The surface this binder covered has two parts: a set of strands with their adjoining loops, and a neighboring helix that mixes hydrophobic and acidic side chains. It belongs to a bacterial protein containing a HicB-like antitoxin domain, of the kind found in toxin-antitoxin systems.

Target sequence: MEIDFTTQIWKEGKMYVSYAKELDVSSCGKTIKEAKKNLIEAVECFLETAEEMGTLDQILEEAGFMKKRNVWKSPQVISMEKTRIAIPG

Starting minibinder, 90 residues: MSEDKRERRQEKIDHLLDNIEELVRENATTEAEKEVADELIELIDEFKEQSRRGRDVLGILEEVYERFKEQRHPFPHAFSMIKNLYRLAA

Predicted complex (target, then binder):
């Protein structure tokens, strides 16, 4: 089974942090490539565990994936941007 | 077959825990942060050792998460990484 997900990577100190947005899974590495590789491994572990527990379909549906013809389709990402607001106080 | 699957999952969890230790170690810059990092690393190492002694891997992650949550620390993403795996134990 194949699924896709959106990856966000940012630098935190000396490390790069990676995040699978739709699944709320994080990982890290010393390089961008390593952080992405480690994120894939973390997502694999997460989904494999959910499949073993029998909760995979529920988790994917709650994350916004849609099952069509036995294939899970991720939510469509239209835009990613930083938005600025001022907090009172 | 199921034993091979559990062994692969265990290997991935061990890699995750190693990555968390590395994140914490590399991001600790002040002496106070280094003290917290050392405590968290010792906690994670303790639970990796318990896993080698046959404790359930998901139970190990739950204990790491709970102790990690109780400590005040500057490593929110290390905490998030543990939390995601722990979500599956609930």
């Amino acid at each position: 089974m194949e699924i896709d997900f959106t990856t966000q990577i940012w630098k935190e100190g000396k490390m790069y942090v990676s995040y699978a947005k739709e699944l709320d899974v994080s990982s890290c590495g010393k390089t961008i490539k390593e952080a992405k590789k480690n994120l894939i491994e973390a997502v694999e572990c997460f989904l494999e565990t959910a499949e073993e527990m029998g909760t995979l379909d529920q988790i994917l549906e709650e994350a916004g994936f849609m099952k069509k013809r036995n294939v899970w389709k991720s939510p469509q990402v239209i835009s990613m941007e930083k938005t600025r607001i001022a907090i009172p106080g | 077959m199921s034993e091979d699957k559990r062994e692969r999952r265990q290997e991935k969890i061990d890699h995750l825990l190693d990555n968390i230790e590395e994140l914490v170690r590399e991001n600790a810059t002040t002496e106070a942060e280094k003290e917290v990092a050392d405590e968290l690393i010792e906690l994670i190492d303790e639970f990796k050792e318990q896993s080698r002694r046959g404790r359930d891997v998901l139970g190990i992650l739950e204990e790491v998460y709970e102790r990690f949550k109780e400590q005040r620390h500057p490593f929110p993403h290390a905490f998030s990484m543990i939390k995601n795996l722990y979500r599956l134990a609930a």

All structures and outcomes here were computed, so they are plausible predictions that no measurement has checked. Each variant was built on the best design so far, called the template, and the changes were always to the binder.

The first variant carried H77S, in helix 4. The histidine had no reliable contacts to describe, because the starting design could not be placed on the target with confidence. Here the change raised predicted binding greatly, and the variant became the template. The serine hydrogen-bonded to the target's E12 and rested against its V17, suggesting that a small polar side chain suited this spot.

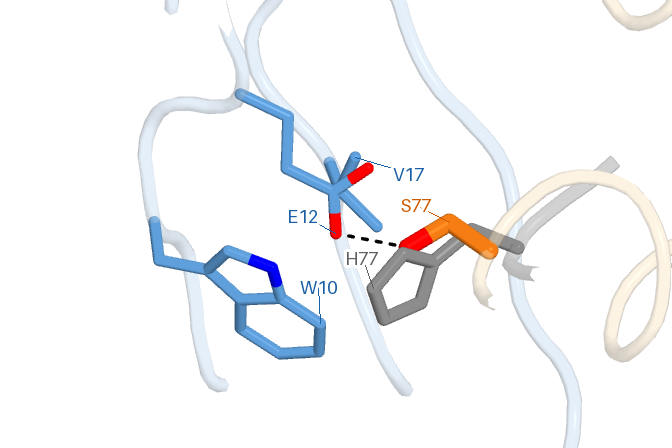
H77S beside target W10, E12 and V17, with the old side chain in gray, the new one in orange and target residues in blue. Dashes in these pictures mark polar contacts in a single prediction; the description keeps to bonds found in a majority of the models.

Next came K12E/N27V, in helix 1. The lysine had formed salt bridges with target E44 and E48, and the asparagine had hydrogen-bonded to the backbone of target E12. With the template as the baseline, the pair raised predicted affinity and was kept. The valine lay against target E12, while the new glutamate touched target A42 and C45, near the like-charged E41. Neither change could be credited alone.

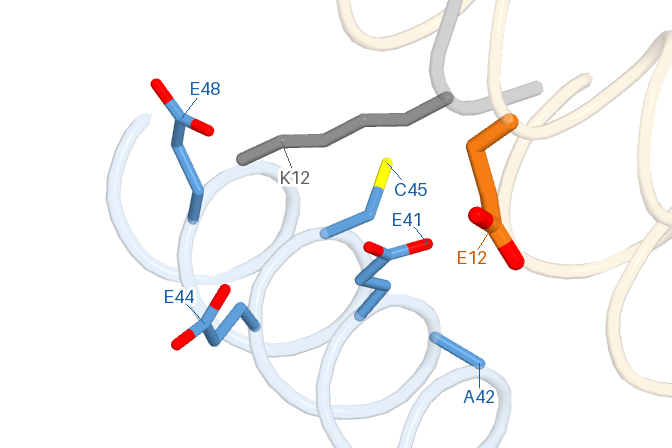
K12E with target E41, A42, E44, C45 and E48.

The binder was then changed by H15N/M81N. The histidine had touched target N38, and the methionine had stretched across target S26, S27 and C28. What followed was a large loss of predicted binding. Binder N15 hydrogen-bonded to target N38, but binder N81 reached only target S27, and the bond from binder S80 to target S26 disappeared. Poorer coverage of that strand may have contributed.

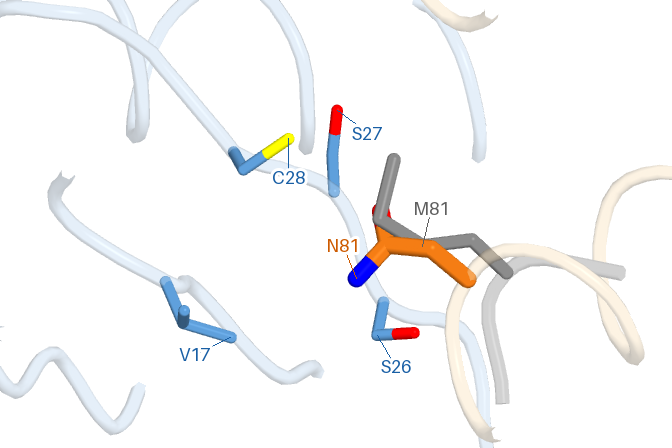
M81N with target V17, S26, S27 and C28.

E12K/N19F replaced the glutamate near target E41 and an asparagine that touched target C28. Against the template, this variant was at a disadvantage in modelled binding. The lysine regained a salt bridge to target E44, and the phenylalanine met target G29, E34 and N38, but binder H15 and V27 lost contacts. The bulky ring may have shifted the helix.

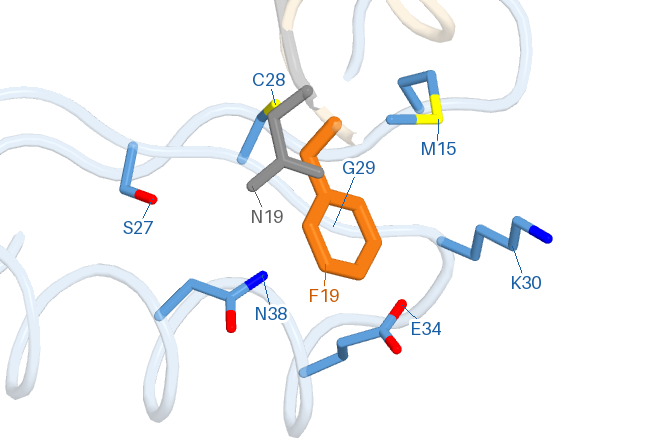
N19F with target C28, G29, E34 and N38 among its neighbors.

In E26K/L88A, the outgoing glutamate had lain along target G13, K14 and M15, bonding to the backbone of K14, and the leucine had touched target C45. When both changes were introduced, the computed verdict for binding was severe impairment. The lysine kept only target M15, and the alanine sat by target F46 and T49. A weaker hold on the loop and less hydrophobic bulk were both plausible causes.

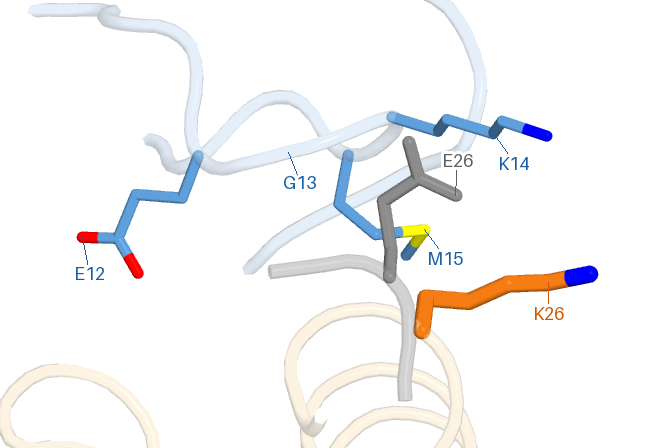
E26K with target E12, G13, K14 and M15.

K83R exchanged a lysine that formed a salt bridge with target D24. Here the change lowered predicted binding. Arginine made the same bridge, so the contacts did not explain the loss.

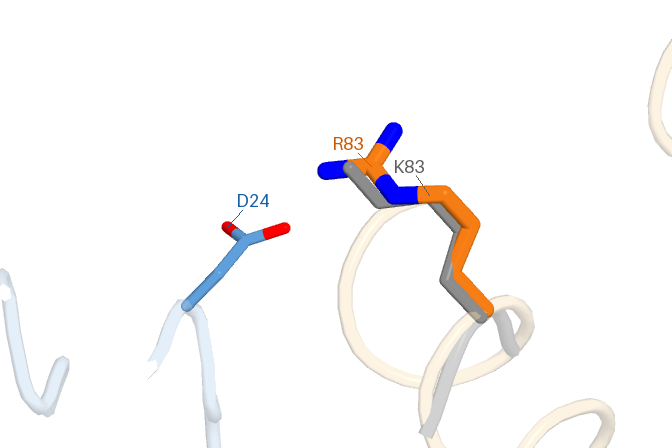
K83R with target D24.

N84I replaced an asparagine that touched target V25 and hydrogen-bonded to the backbone of target S26. Relative to the template, expected affinity stayed near baseline, and the change was not kept. Isoleucine gave up the bond but touched both V25 and F46 on the target, perhaps an even trade of polar for hydrophobic contact.

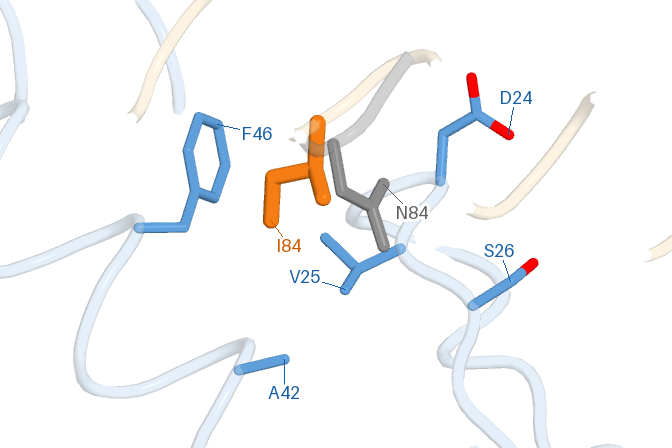
N84I with target V25, S26 and F46 among its neighbors.

The binder was next changed by E26I/S77L, at the glutamate bonded to the backbone of target K14 and the serine bonded to target E12. A steep fall in predicted binding followed, and the binder could no longer be placed reliably. Neither new side chain can form hydrogen bonds, so the pair may have removed anchors that set the binder's position.

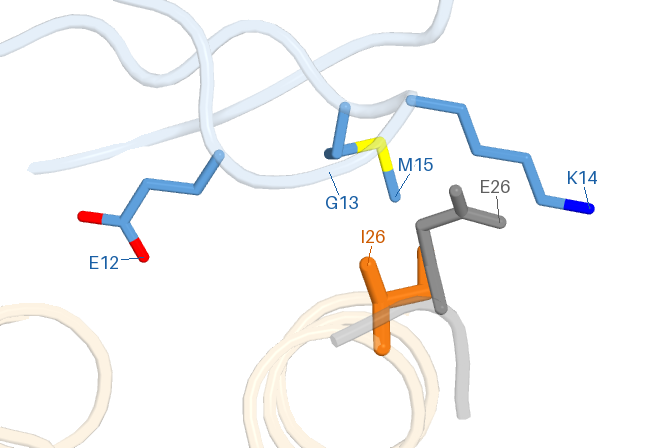
E26I with target E12, G13, K14 and M15.

V27H/N84V altered the valine against target E12 and the asparagine at target V25 and S26. In predicted binding, the advantage went to the template. The histidine still touched target E12 and the new valine target V25, but binder E26 lost its hold on target G13 and K14. The larger histidine next door may have dislodged it.

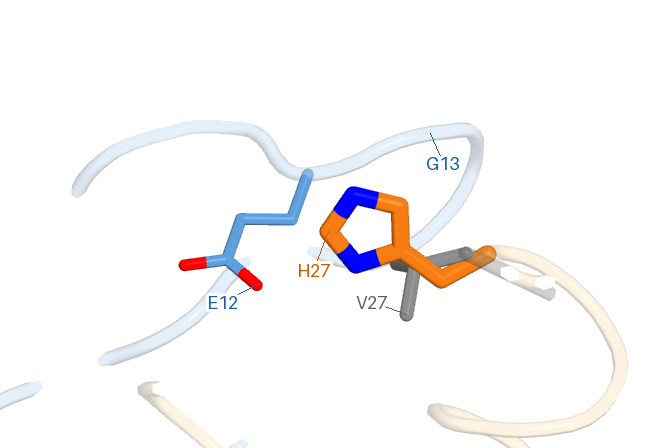
V27H with target E12 and G13.

E12Y/N19H/S80Y involved residues that had touched, respectively, target A42 and C45, target C28, and target S26 through a hydrogen bond. With all three introduced, the verdict was much poorer modelled binding. Binder Y12 and H19 kept their predecessors' partners and added others, but binder Y80 only grazed target S26. Tyrosine may have been too large to stand in for serine there, though its effect was not isolated.

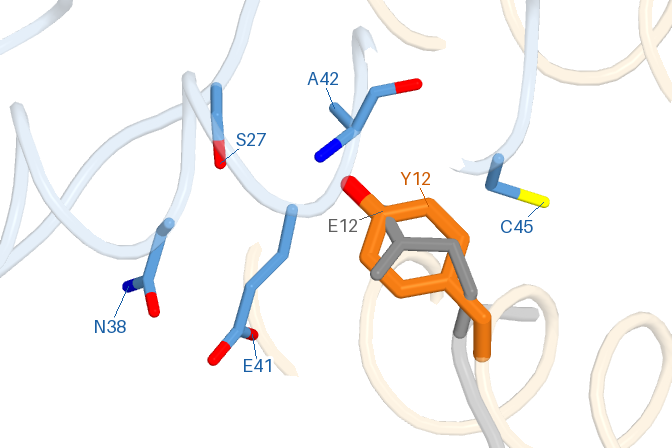
E12Y with target S27, N38, E41, A42 and C45.

N19Q/S77R lengthened the asparagine at target C28 and replaced the serine at target E12 and V17. Here the pair reduced predicted binding. The glutamine gained hydrogen bonds to target S27 and the backbone of target C28. The arginine spread over target W10, V17 and Y19 without the serine's hydrogen bond, and binder E22, L23 and R87 lost contacts, as though the long side chain had disturbed the wider fit.

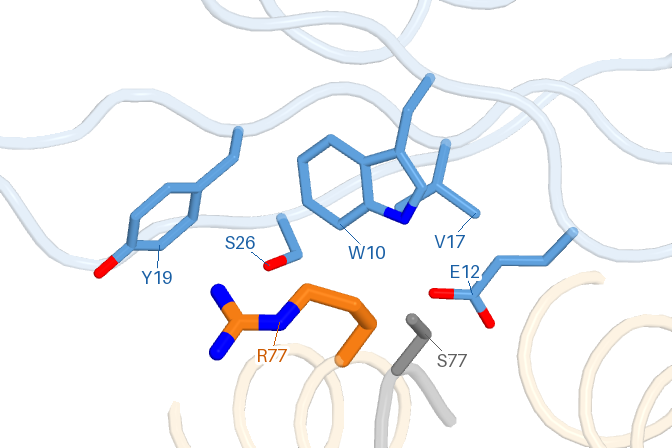
S77R with target W10, E12, V17, Y19 and S26.

R8E/L16H/D45E changed an arginine bridged to target E48, a leucine that brushed target S26, and a helix 2 aspartate with no lasting target partner. With the template as the baseline, computed affinity was about level, and the template stayed. Neither glutamate held a target contact, and the histidine only skimmed target S26 and S27. Binder K5 picked up a bridge to target E48, possibly covering for the arginine.

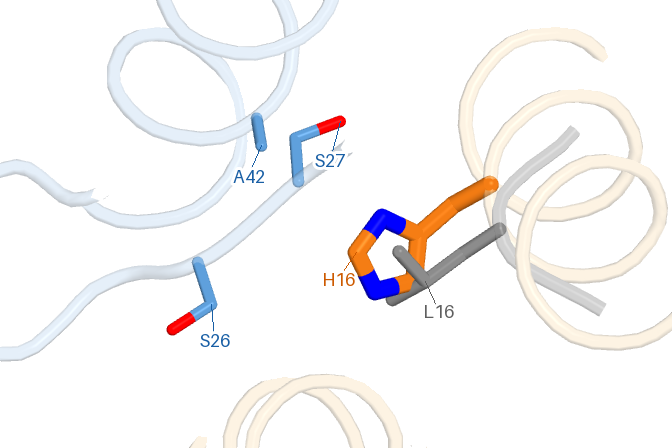
L16H with target S26, S27 and A42.

The binder was changed by E11A/N84T, at a glutamate that did not consistently reach the target and the asparagine beside target V25 and S26. Essentially no net effect on predicted binding followed, and the pair was set aside. The alanine stayed clear of the target. Threonine lost the contact with target V25 but kept the backbone bond to target S26, which may have been enough.

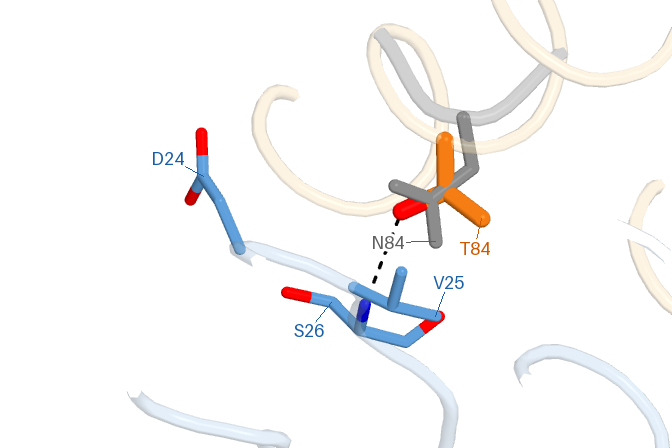
N84T with target D24, V25 and S26.

L16I/N84V swapped the leucine that brushed target S26 and that same asparagine. Against the template, the variant had the advantage in predicted binding and took its place. The valine sat on target V25, and the isoleucine had no persistent partner. Elsewhere, binder E12 gained a bond to the backbone of target A42, while binder S80 lost its bond to target S26. The contacts offered no clear explanation for the gain.

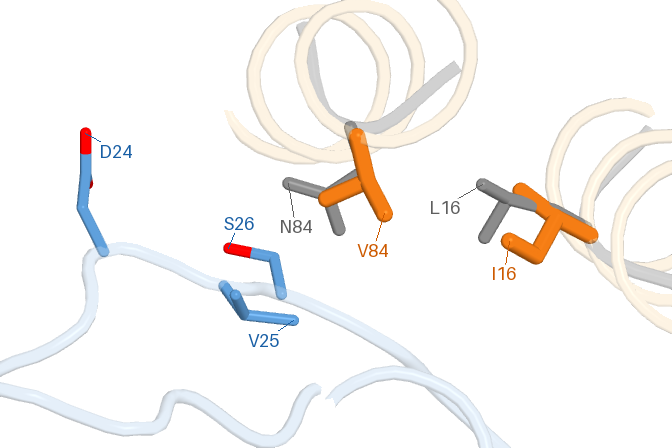
N84V and L16I with target D24, V25 and S26.

D4G/E12K/L88M replaced an aspartate with no stable target contact, the glutamate against target E41, A42 and C45, and a leucine now touching target C45 and F46. Once these were introduced, the verdict for modelled binding was improvement, and all three were carried forward. The lysine bridged to target E44 and E48, the methionine added target T49, and binder H15 and I16 engaged target E41 and A42, respectively. A better charge match and longer hydrophobic reach probably helped, although E12K had also appeared in a losing variant.

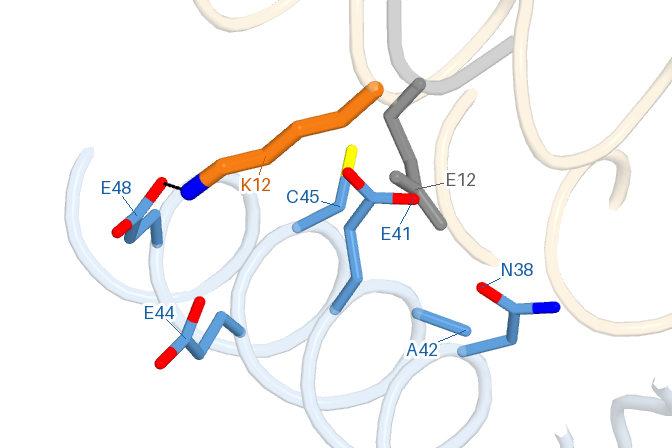
E12K with target E41, E44, C45 and E48 among its neighbors.

V27I/R87Q changed the valine at target E12 and an arginine that bonded to the backbone of target L23 and D24 while leaning on target F46. Here the pair lowered expected binding. Isoleucine kept the valine's contact, but glutamine lost the backbone bonds and scarcely reached target F46, making it the likelier cause.

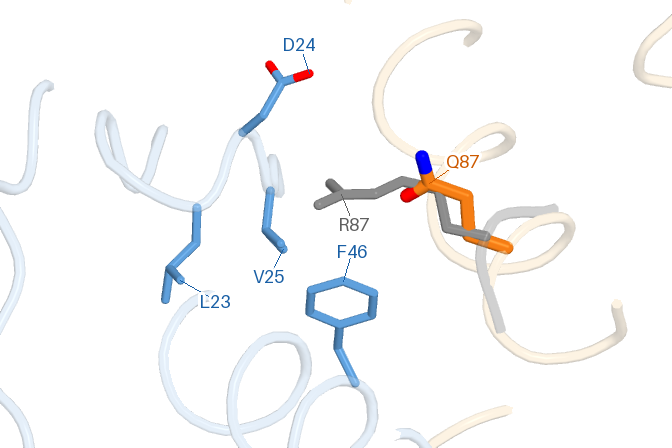
R87Q with target L23, D24, V25 and F46.

E11R reversed the charge of a residue with no regular partner on the target. Compared with the template, predicted affinity stayed around baseline, and the change was not adopted. The arginine found no partner either, consistent with a position outside the interface.

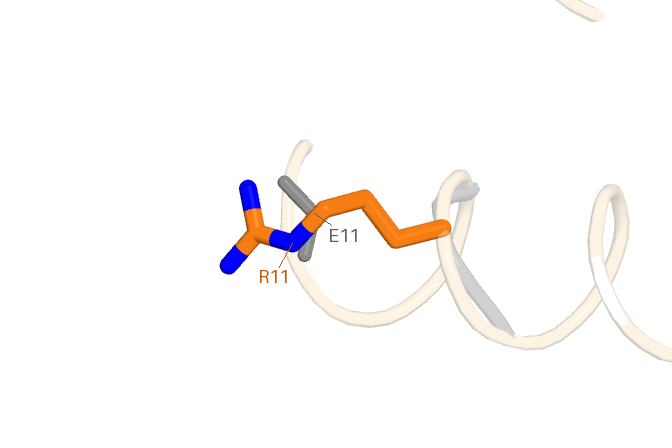
E11R, with no target residue close enough to be drawn.

The binder was changed by E26D/R87H, at the glutamate along target G13, K14 and M15 and the arginine at target L23, D24 and F46. What followed was weaker predicted binding. Aspartate kept the glutamate's contacts and added a backbone bond to target M15. Histidine lost the arginine's bonds and only brushed target F46, which again pointed to binder position 87.

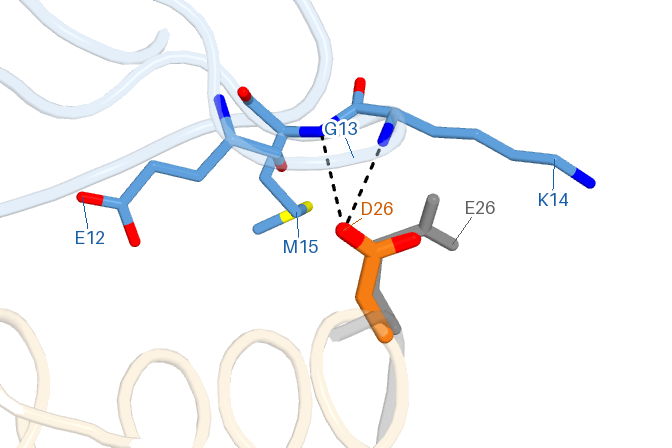
E26D with target E12, G13, K14 and M15.

The best design overall was the template produced by D4G/E12K/L88M. It differed from the start by D4G/L16I/N27V/H77S/N84V/L88M, position 12 having returned to lysine. It had a confidently modelled interface and was predicted to bind far better than the starting design.

Final sequence: MSEGKRERRQEKIDHILDNIEELVREVATTEAEKEVADELIELIDEFKEQSRRGRDVLGILEEVYERFKEQRHPFPSAFSMIKVLYRMAA

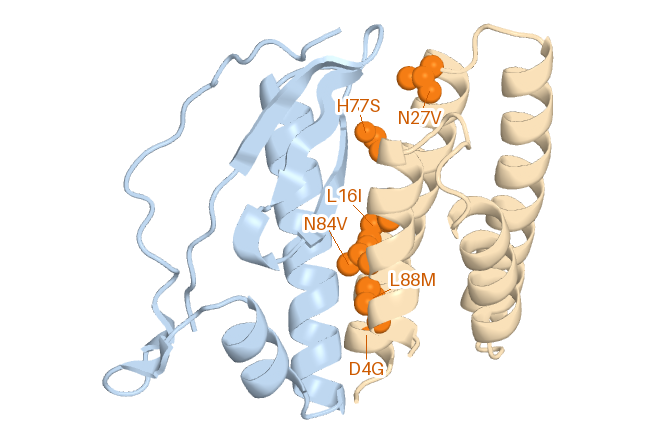
The whole final complex, with the target in pale blue, the binder in pale orange and the side chains that differ from the start as orange spheres.

Against this target, the predictions favor an interface carried by binder helices 1 and 4. The clearest preference is for serine at position 77, facing target E12 and V17, the only change that helped when made alone. Further along helix 4, the favored design has a small S80 and a long M81 on the target's S26 to C28 strand, and K83 opposite target D24. Hydrophobic V84 and M88 cover target V25, C45, F46 and T49, though position 84 also tolerated asparagine, threonine and isoleucine. Binder R87 supplies the reach and hydrogen-bond donors for the backbone of target L23 and D24.

On helix 1, the favored design sets positive K5, R9 and K12 against target E44, E48 and E52, with binder H15 bonding to target E41. Binder E22 pairs with target K30, binder L23 covers target M15 and V17, and binder E26 and V27 follow the target's E12 to M15 stretch. The predictions argue against arginine at binder position 83. Less certainly, since these changes came in combinations, they also discourage bulky residues at 19, 77 or 80, shorter ones at 81, 87 or 88, and losing the acid at 26.